# Fitting an antibody to a charged helical face of a GST domain protein

A surface crowded with carboxylates, lysines and arginines is awkward to bind, because each polar group stripped of water needs a new partner. The site on this target, a GST N-terminal domain-containing protein from a Halobacteriovoraceae bacterium, posed that problem across helices and loops, with hydrophobic side chains scattered among the charges. The structures and binding effects described here were all computed, and none was measured.

Target: MKLYGSLASPYVRRIRIQLEDRKYDFEPINVFSDEGQKELLKYAPTMRVPLLVDRDNVIWDSLLIAQYIAGNPFSLDLQKELVLINEMSDSGIQLYQLRKFNLDSNDKGEFSQNNLRRISSILEYFEQRNLEKWDILSQWLYCTLDWFSFREVYSWKEHSPKLVKFMQDHKDRPYISQTSPG

Starting antibody Fv: VH: EVQLVESGGGVVQPGGSLRLSCAASGFKLSGYAMHWVRQAPGKGLEWVSVIRLHGINKYYADSVKGRFSISRDDSKNSLYLQMNSLRTEDTALYYCAKQAKRDSNIPFKPNYEMDVWGQGTTVTVSS VL: QSVLTQPPSASGTPGQRVTISCSGSSSDIESKLINWYQQLPGTAPKLLIYSNDQRASGVPDRFSGSKSGTSASLAISGLQSEDEADYYCAASDFSGVTVFGGGTKLTVL

Backbone model:
């Protein structure tokens, strides 16, 4: 079983945490390099990570990979909440890339502003969500919030004291420190 | 003790402006969405405006859109309502209210109860 | 159009049970969580019931809330003279835009 990814990606980190001590090969990929794109194109047309190769099975994206590893489909309600985390994460990626490529480094455009509005709205949903269980939802949320801090994507801590406590409560768990982006 | 105190009410002619303030104590304003609710003499409660806790998203009742502006200064632990182009029908007692922050086990059903209210400040718009 | 409909008045005698209804559409009631506020004469509103049926801190257990279909109800058992007040139901969407019912004036005879 081989997982293509980058160590800084929250989408990849959630899968690495779910795999725990299972045996797999991790293959680092730069999705912006010609070499990385050629390698990914051997298996899938997406040129994105995470990508899981397990014998004859090639699985993307992280939602399908997570269900494949679990051996069961997720409930509709769980899938909807995981998709909320993806919507927030995708908005964060768009802000990060617009800044990194100097396309809107000051967040002035309507596209960047709409992404900020979406992130803040979804953070409020999770600030009131009971997160006492350490489950796949909690793990995905942890990865995105940690990445927001690591890349300075969105300053969420001042407004989200429950999420700050959530991060503190789980920072010393197995596979959390081992998978830190920085 | 958690407390909200409104100020800045008064008597003003139609077309005039007022700025209401709400001072919070016993909690950090930055952690909570905040509302303005008004009550005309002898009438029921009417929701006016909300500012979400991140300060990015603000919403208004249709009756006040374009005339009222909600804001917050978390460093001063204070909420504001700038009221412009006032009309006689804006005459009311104006409350500020804190939205509760309770853990929810019911996904996708927002429950934004207002658990702490101030005593209100009176706005009278008359010729 | 979001409208929560309450009877304008209700009455009872001490010791009786009174119910106050709050009705609306499926999008106004059924799909949302309903809160109830008490407003004693000359005072600010106070949170009474949240999440359909949960009592706020310090609220006596003779106050109860329920919801069925497109109707929510506030029930007051063992009615007391201090329960004479206005009562409002309310619901919110994800923005925090809140709709209050028209209010019910409860008179204790």
């Amino acid at each position: 079983m081989k997982l293509y990814g980058s160590l800084a990606s929250p989408y990849v980190r959630r899968i690495r945490i779910q795999l725990e001590d299972r045996k797999y090969d991790f293959e680092p990929i730069n999705v912006f390099s010609d070499e990385g794109q050629k390698e990914l194109l051997k298996y899938a047309p997406t040129m994105r990570v995470p990508l899981l190769v397990d014998r004859d099975n090639v699985i993307w994206d992280s939602l399908l990979i997570a269900q494949y590893i679990a051996g069961n489909p997720f409930s509709l309600d769980l899938q909807k909440e995981l998709v909320l985390i993806n919507e927030m994460s995708d908005s964060g990626i768009q802000l990060y890339q617009l800044r990194k490529f100097n396309l809107d480094s000051n967040d002035k455009g309507e596209f960047s502003q709409n992404n900020l509005r979406r992130i803040s709205s979804i953070l409020e949903y999770f600030e009131q969500r009971n997160l006492e269980k350490w489950d796949i939802l909690s793990q995905w949320l942890y990865c995105t919030l940690d990445w927001f801090s690591f890349r300075e994507v969105y300053s969420w801590k001042e407004h989200s004291p429950k999420l700050v406590k959530f991060m503190q409560d789980h920072k010393d768990r197995p596979y959390i420190s081992q998978t830190s982006p920085g | 003790e958690v407390q909200l105190v409104e100020s800045g009410g008064g008597v003003v002619q139609p077309g005039g402006s007022l700025r209401l303030s709400c001072a919070a104590s016993g909690f950090k304003l930055s952690g909570y969405a905040m509302h303005w609710v008004r009550q005309a003499p002898g009438k029921g409660l009417e929701w006016v405006s909300v500012i979400r806790l991140h300060g990015i998203n603000k919403y208004y009742a249709d009756s006040v859109k374009g005339r009222f502006s909600i804001s917050r200064d978390d460093s001063k632990n204070s909420l504001y309502l700038q009221m412009n182009s006032l009309r006689t029908e804006d005459t009311a007692l104006y409350y500020c209210a804190k939205q509760a922050k309770r853990d929810s086990n019911i996904p996708f059903k927002p429950n934004y109860e207002m658990d702490v209210w101030g005593q209100g400040t009176t706005v009278t718009v008359s010729s | 159009q979001s409208v929560l409909t309450q009877p304008p008045s209700a009455s009872g005698t001490p010791g009786q049970r009174v119910t106050i209804s709050c009705s609306g559409s499926s999008s106004d009631i059924e799909s949302k969580l309903i809160n109830w506020y008490q407003q004693l004469p000359g005072t600010a509103p106070k949170l009474l019931i949240y999440s359909n049926d949960q009592r706020a801190s310090g609220v006596p257990d003779r106050f109860s809330g329920s919801k069925s279909g497109t109707s929510a109800s506030l029930a007051i058992s063992g009615l007391q003279s201090e329960d004479e007040a206005d009562y409002y139901c309310a619901a919110s969407d994800f923005s925090g835009v809140t709709v209050f019912g028209g209010g019910t004036k409860l008179t204790v005879l």

Numbering is sequential along each chain. H: and L: denote the antibody's heavy and light chains, and residues without a prefix belong to the target. Each variant was made from the working design, the best so far, and compared with it.

## 1. H:Y32H

H:Y32H had essentially no effect on predicted binding. Neither tyrosine nor histidine at this CDR-H1 position made lasting contact with the target, so there was probably little to gain or lose. The working design kept the tyrosine.

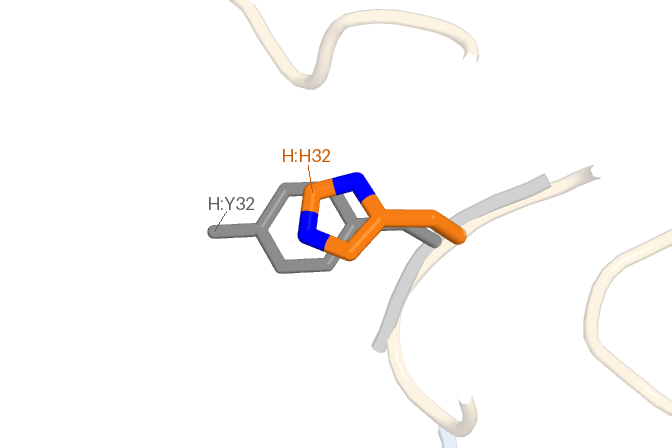
H:Y32H, with no target residue near enough to draw; close-ups show the old side chain in gray, the new one in orange and target residues in blue. Only one of the repeated predictions is pictured each time, with dashes for its possible hydrogen bonds; the discussion ignores those that don't recur across predictions.

## 2. H:I56Y/N105S

With H:I56Y/N105S, modelled binding held steady. In CDR-H2, tyrosine lay against Leu116, Arg117 and Tyr154 just as isoleucine had, suggesting room for a larger side chain. In CDR-H3, H:Asn105 had only grazed Asn130, and serine made no stable contact. Nearby hydrogen bonds shuffled, including loss of the one from H:Asn57 to Ser120. Neither substitution was kept.

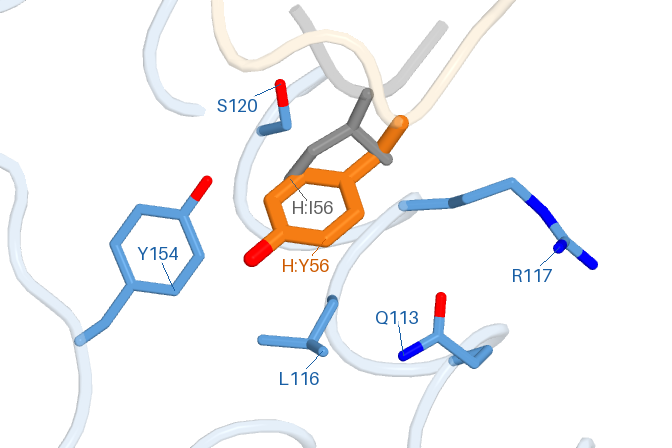
H:I56Y beside Gln113, Leu116, Arg117, Ser120 and Tyr154.

## 3. H:R52F/S104L

The H:R52F/S104L variant was predicted to bind far worse. H:Arg52 in CDR-H2 had formed a salt bridge with Glu124; phenylalanine still touched that residue but could not balance its charge. H:Leu104 in CDR-H3 preserved the serine's backbone hydrogen bonds to Gln128 and Asn130, while H:Asn57 lost its bond to Ser120. The missing salt bridge was a plausible cost, but this discarded pair could not apportion the blame.

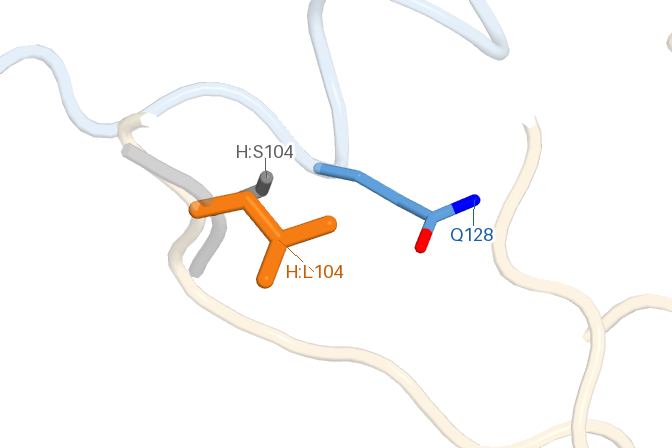
H:S104L next to Gln128.

## 4. H:N57E

H:N57E was unfavorable in the prediction. Glutamate retained the contact with Arg117 and the hydrogen bond to Ser120, but lost the bond to the Arg117 backbone. An amide can donate a hydrogen bond where a carboxylate cannot, which may explain the result, and no compensating salt bridge formed. H:Asn57 stayed.

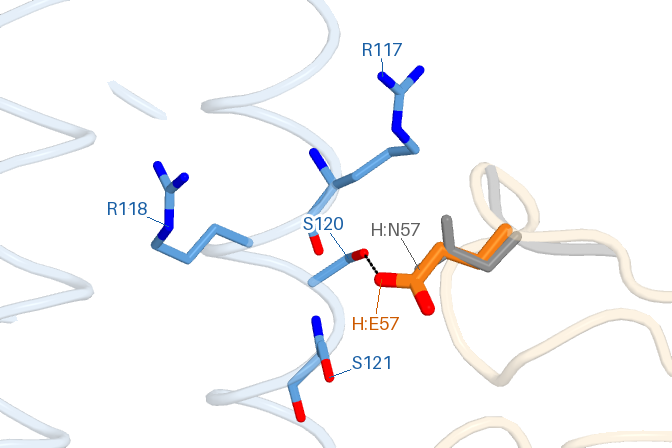
H:N57E among Arg117, Arg118, Ser120 and Ser121.

## 5. H:Q99F

On trying H:Q99F, computed binding dropped. Glutamine at the base of CDR-H3 had scarcely reached Gln128, whereas phenylalanine rested against it. H:Leu53 gained a backbone hydrogen bond to Glu124, and H:Asn57 lost its bond to Ser120. These changes did not clearly explain the decline, and the substitution was dropped.

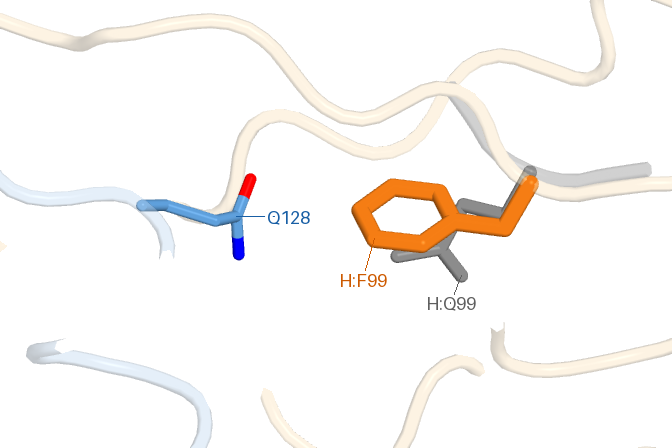
H:Q99F next to Gln128.

## 6. H:R52I

The H:R52I variant was expected to bind worse. Like phenylalanine, isoleucine touched Glu124 without a salt bridge, and the bond from H:Asn57 to Ser120 again disappeared. New contacts with Glu127, Trp156 and His159 elsewhere did not compensate. This single substitution suggested that Glu124 needed a positive partner, and the arginine remained.

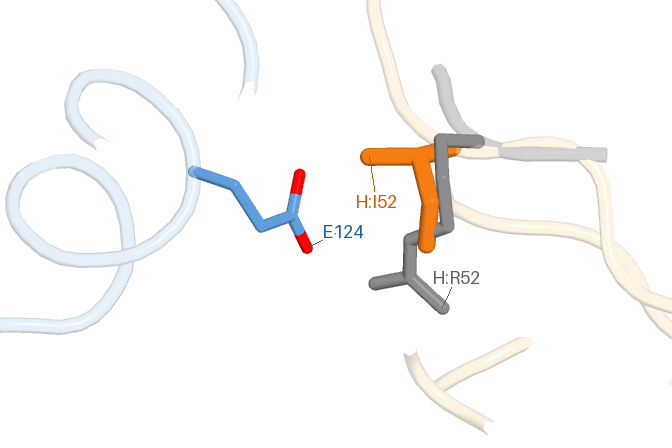
H:R52I facing Glu124.

## 7. H:D103E

H:D103E was favorable for predicted binding. The CDR-H3 aspartate had paired with Lys162 while sitting near the like charge of Glu132. Glutamate kept both relationships, and its extra methylene apparently let it lean on Asn130 and hydrogen-bond to it. Although H:Ser104 lost its backbone bond to Asn130, this variant became the working design.

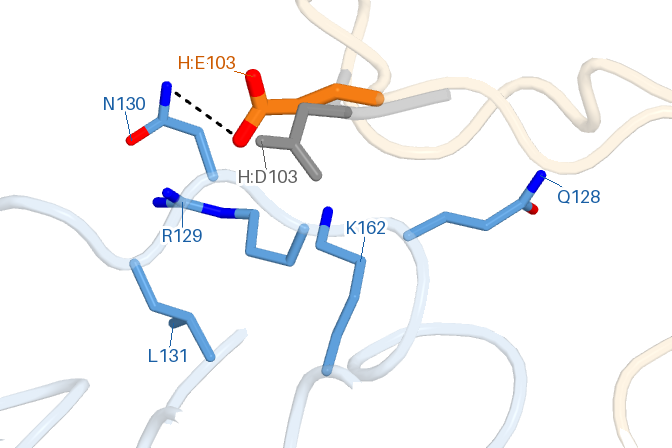
H:D103E with Gln128, Arg129, Asn130, Leu131 and Lys162.

## 8. H:S30K/P110M

With H:S30K/P110M, modelled binding rose. In CDR-H1, lysine traded the serine's backbone hydrogen bond to His159 for packing and a salt bridge with Glu158. In CDR-H3, methionine reached Tyr125 and Gln128, where proline had made no lasting contact.

H:Pro107 also settled against Asp77 and Glu81, and H:Ser104 regained its bond to Asn130, though H:Lys101 lost its salt bridge with Glu127. Either substitution could have supplied the gain, and both were carried forward.

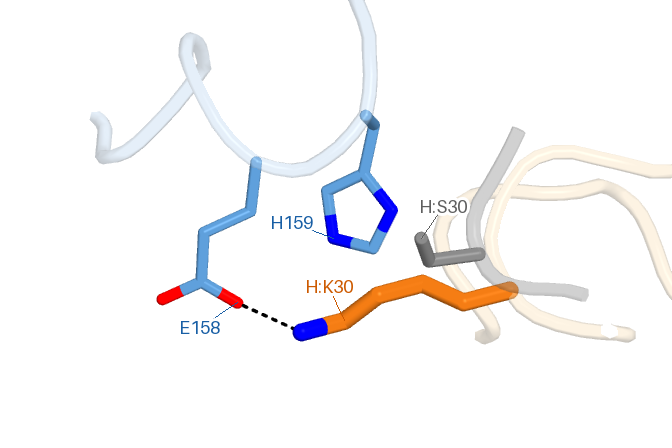
H:S30K beside Glu158 and His159.

## 9. H:N57T/S104L

The H:N57T/S104L variant bound far worse in the model. The shorter threonine only brushed Arg117 and Ser120, losing the asparagine's hydrogen bonds. Leucine kept the backbone bonds at H:104 and added packing with Tyr125 and Gln128, while H:Lys101 recovered its salt bridge. Both steep declines so far involved H:S104L, but it was never tested alone and its contacts showed no obvious defect. The pair was set aside.

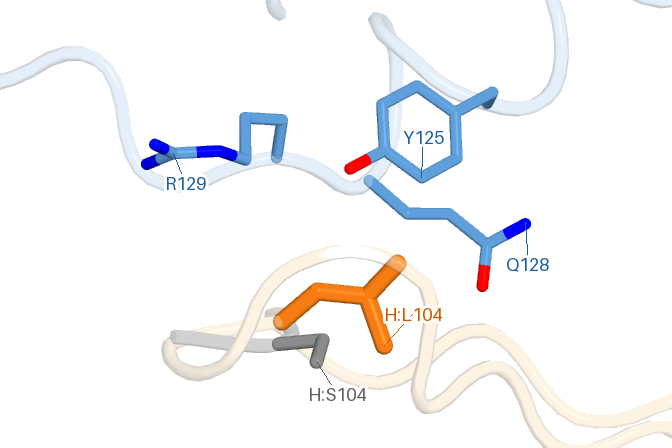
H:S104L with Tyr125, Gln128 and Arg129.

## 10. H:F108V

H:F108V was predicted to be unfavorable. The CDR-H3 phenylalanine had spanned Lys80, Glu81, Leu84 and Tyr125. Valine kept the backbone hydrogen bond to Tyr125 but packed only against Lys80, and H:Met110 shifted from Gln128 to Glu124. Valine was probably too small to cover this patch, and the phenylalanine stayed.

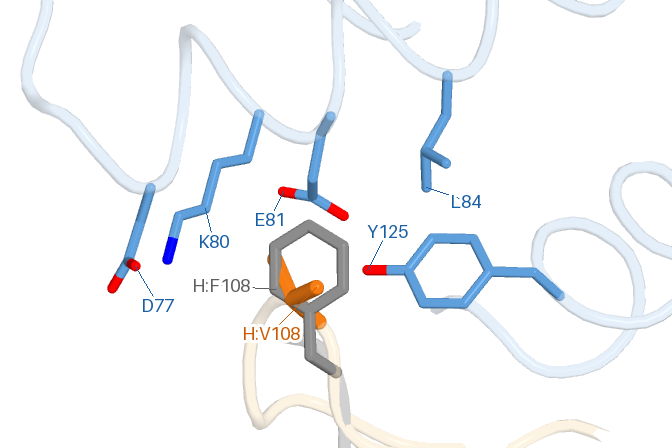
H:F108V against Asp77, Lys80, Glu81, Leu84 and Tyr125.

## 11. H:P107E/N111T

When H:P107E/N111T was tried in CDR-H3, computed binding fell. Glutamate put a negative charge beside Asp77 and Glu81, where neutral proline had rested. The backbone hydrogen bond from H:111 to Gln128 also went, as did the contact between H:Met110 and Gln128. Repulsion and a looser hold on Gln128 were both plausible causes. Neither substitution was retained.

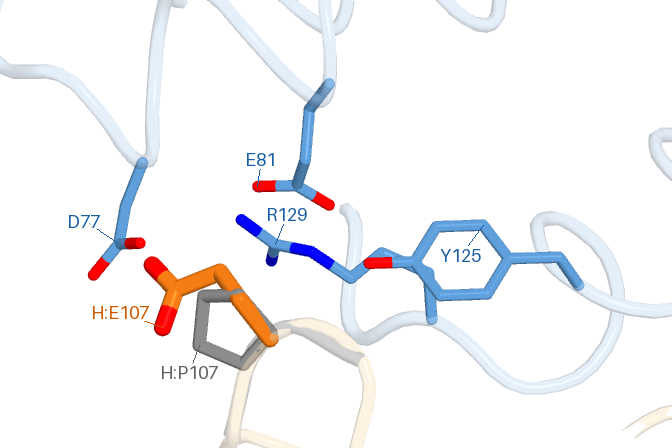
H:P107E near Asp77, Glu81, Tyr125 and Arg129.

## 12. H:R102Q

The H:R102Q variant was expected to bind about as well. Arginine and glutamine both only skimmed Gln128, so the charge at this CDR-H3 position seemed to contribute little. The working design was unchanged.

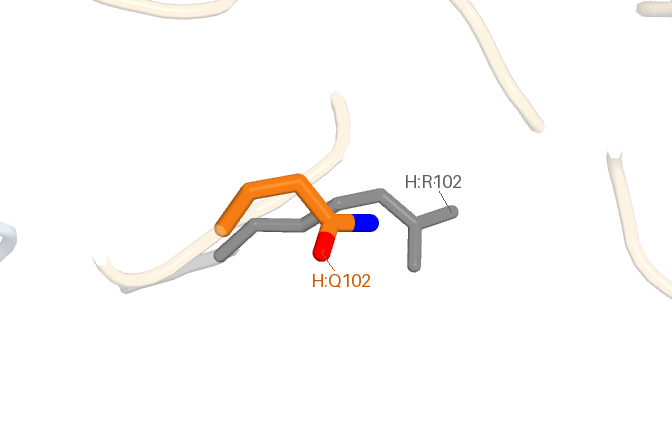
H:R102Q, with no target residue close enough to be shown.

## 13. H:I56T

H:I56T was unfavorable for modelled binding. Threonine lost the contacts with Leu116, Arg117 and Tyr154 that isoleucine and tyrosine had both made, and H:Phe108 slipped off Leu84. A small polar side chain apparently offered this patch too little nonpolar surface. H:Ile56 stayed.

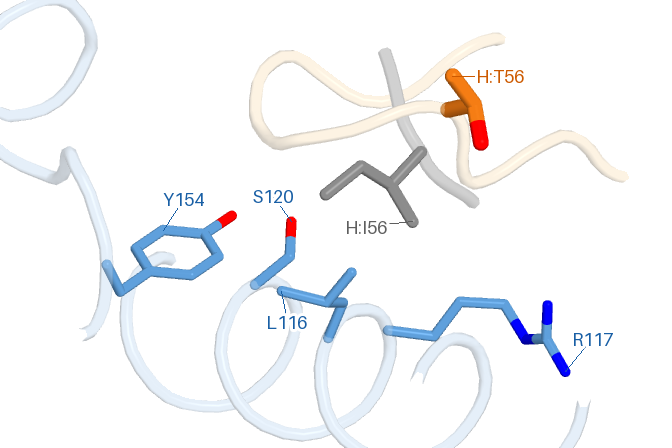
H:I56T with Leu116, Arg117, Ser120 and Tyr154.

## 14. H:G31V/L53N

With H:G31V/L53N, predicted binding rose. Valine in CDR-H1 rested on Pro161, where glycine had made no stable contact. In CDR-H2, asparagine gave up the leucine's packing with His159 but kept the Glu124 contact and its own backbone bond to His159. It added hydrogen bonds to Glu127 and the His159 backbone, suggesting that an amide suited this polar spot.

H:His54 also bonded to Glu127, H:Lys101 packed against that glutamate, and H:Lys30 gained a backbone bond to His159. The individual contributions could not be separated, and both substitutions entered the working design.

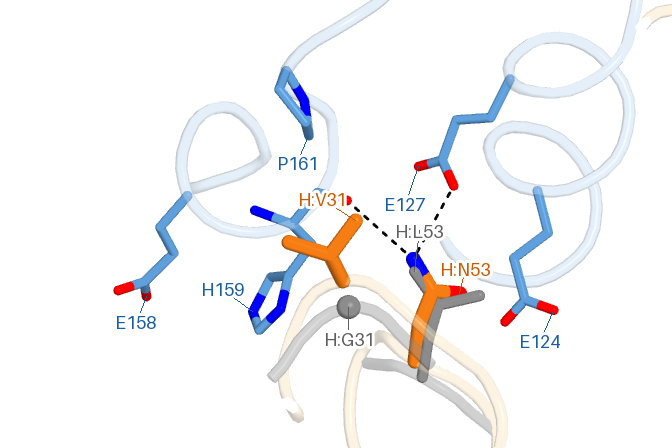
H:G31V/L53N with Glu124, Glu127, Glu158, His159 and Pro161.

## 15. H:I56V

The H:I56V variant bound about as well in the prediction. Valine held Leu116 and Arg117 and exchanged Tyr154 for Ser120, while H:Lys101 lost a hydrogen bond to the His159 backbone. Since valine and threonine are similar in size, polarity was the likelier reason for threonine's poorer showing. The isoleucine was kept.

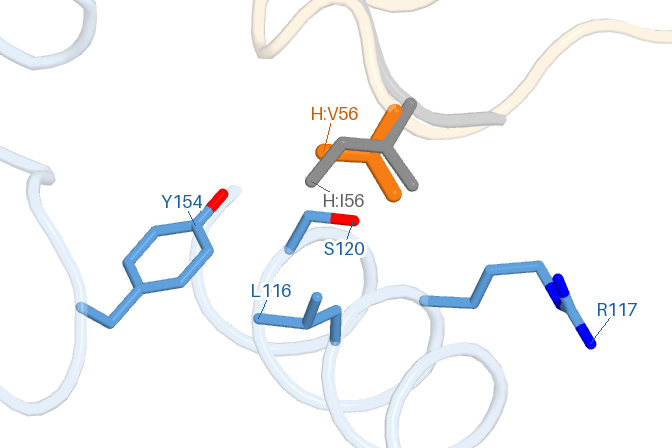
H:I56V with Leu116, Arg117, Ser120 and Tyr154.

## The resulting design and what the site favored

The best design was variant 14, carrying H:S30K/G31V/L53N/D103E/P110M. It was predicted to bind far better than the start, through a confidently modelled interface made by the heavy chain.

Final antibody Fv: VH: EVQLVESGGGVVQPGGSLRLSCAASGFKLKVYAMHWVRQAPGKGLEWVSVIRNHGINKYYADSVKGRFSISRDDSKNSLYLQMNSLRTEDTALYYCAKQAKRESNIPFKMNYEMDVWGQGTTVTVSS VL: QSVLTQPPSASGTPGQRVTISCSGSSSDIESKLINWYQQLPGTAPKLLIYSNDQRASGVPDRFSGSKSGTSASLAISGLQSEDEADYYCAASDFSGVTVFGGGTKLTVL

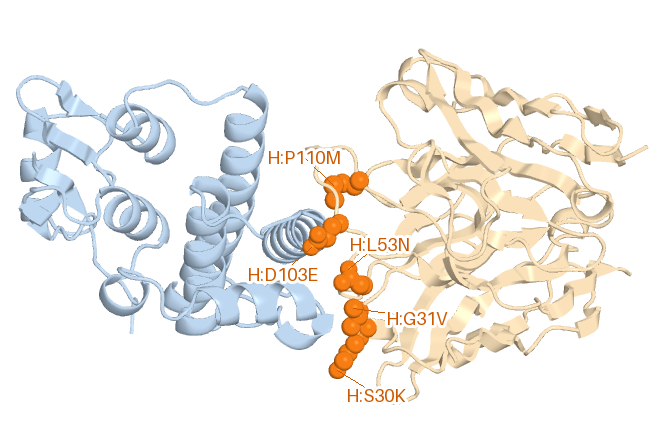
The whole final complex, with the target in pale blue, the binder in pale orange and side chains that differ from the start as orange spheres.

Single substitutions gave the clearest guidance. The predictions favored arginine at H:52 opposite Glu124, glutamate at H:103 reaching Lys162 and Asn130, and asparagine at H:57 bonding to the Arg117 backbone. They also favored a large hydrophobic side chain at H:108 over Leu84 and Tyr125, and a largely nonpolar one at H:56 against Leu116 and Arg117, where size was flexible.

Evidence from pairs supported lysine at H:30 for Glu158 with methionine at H:110 for Tyr125 and Gln128. It likewise supported valine at H:31 for Pro161 with asparagine at H:53 for Glu127 and His159. H:His54, H:Lys101 and the backbone of H:Ser104 also contributed contacts, though H:54 and H:101 were never varied.

The predictions argued against hydrophobic replacements for H:Arg52, glutamate at H:57, threonine at H:56, valine at H:108 and phenylalanine at H:99. They also cast suspicion on leucine at H:104 and on an acidic residue at H:107 beside Asp77 and Glu81, both seen only in pairs.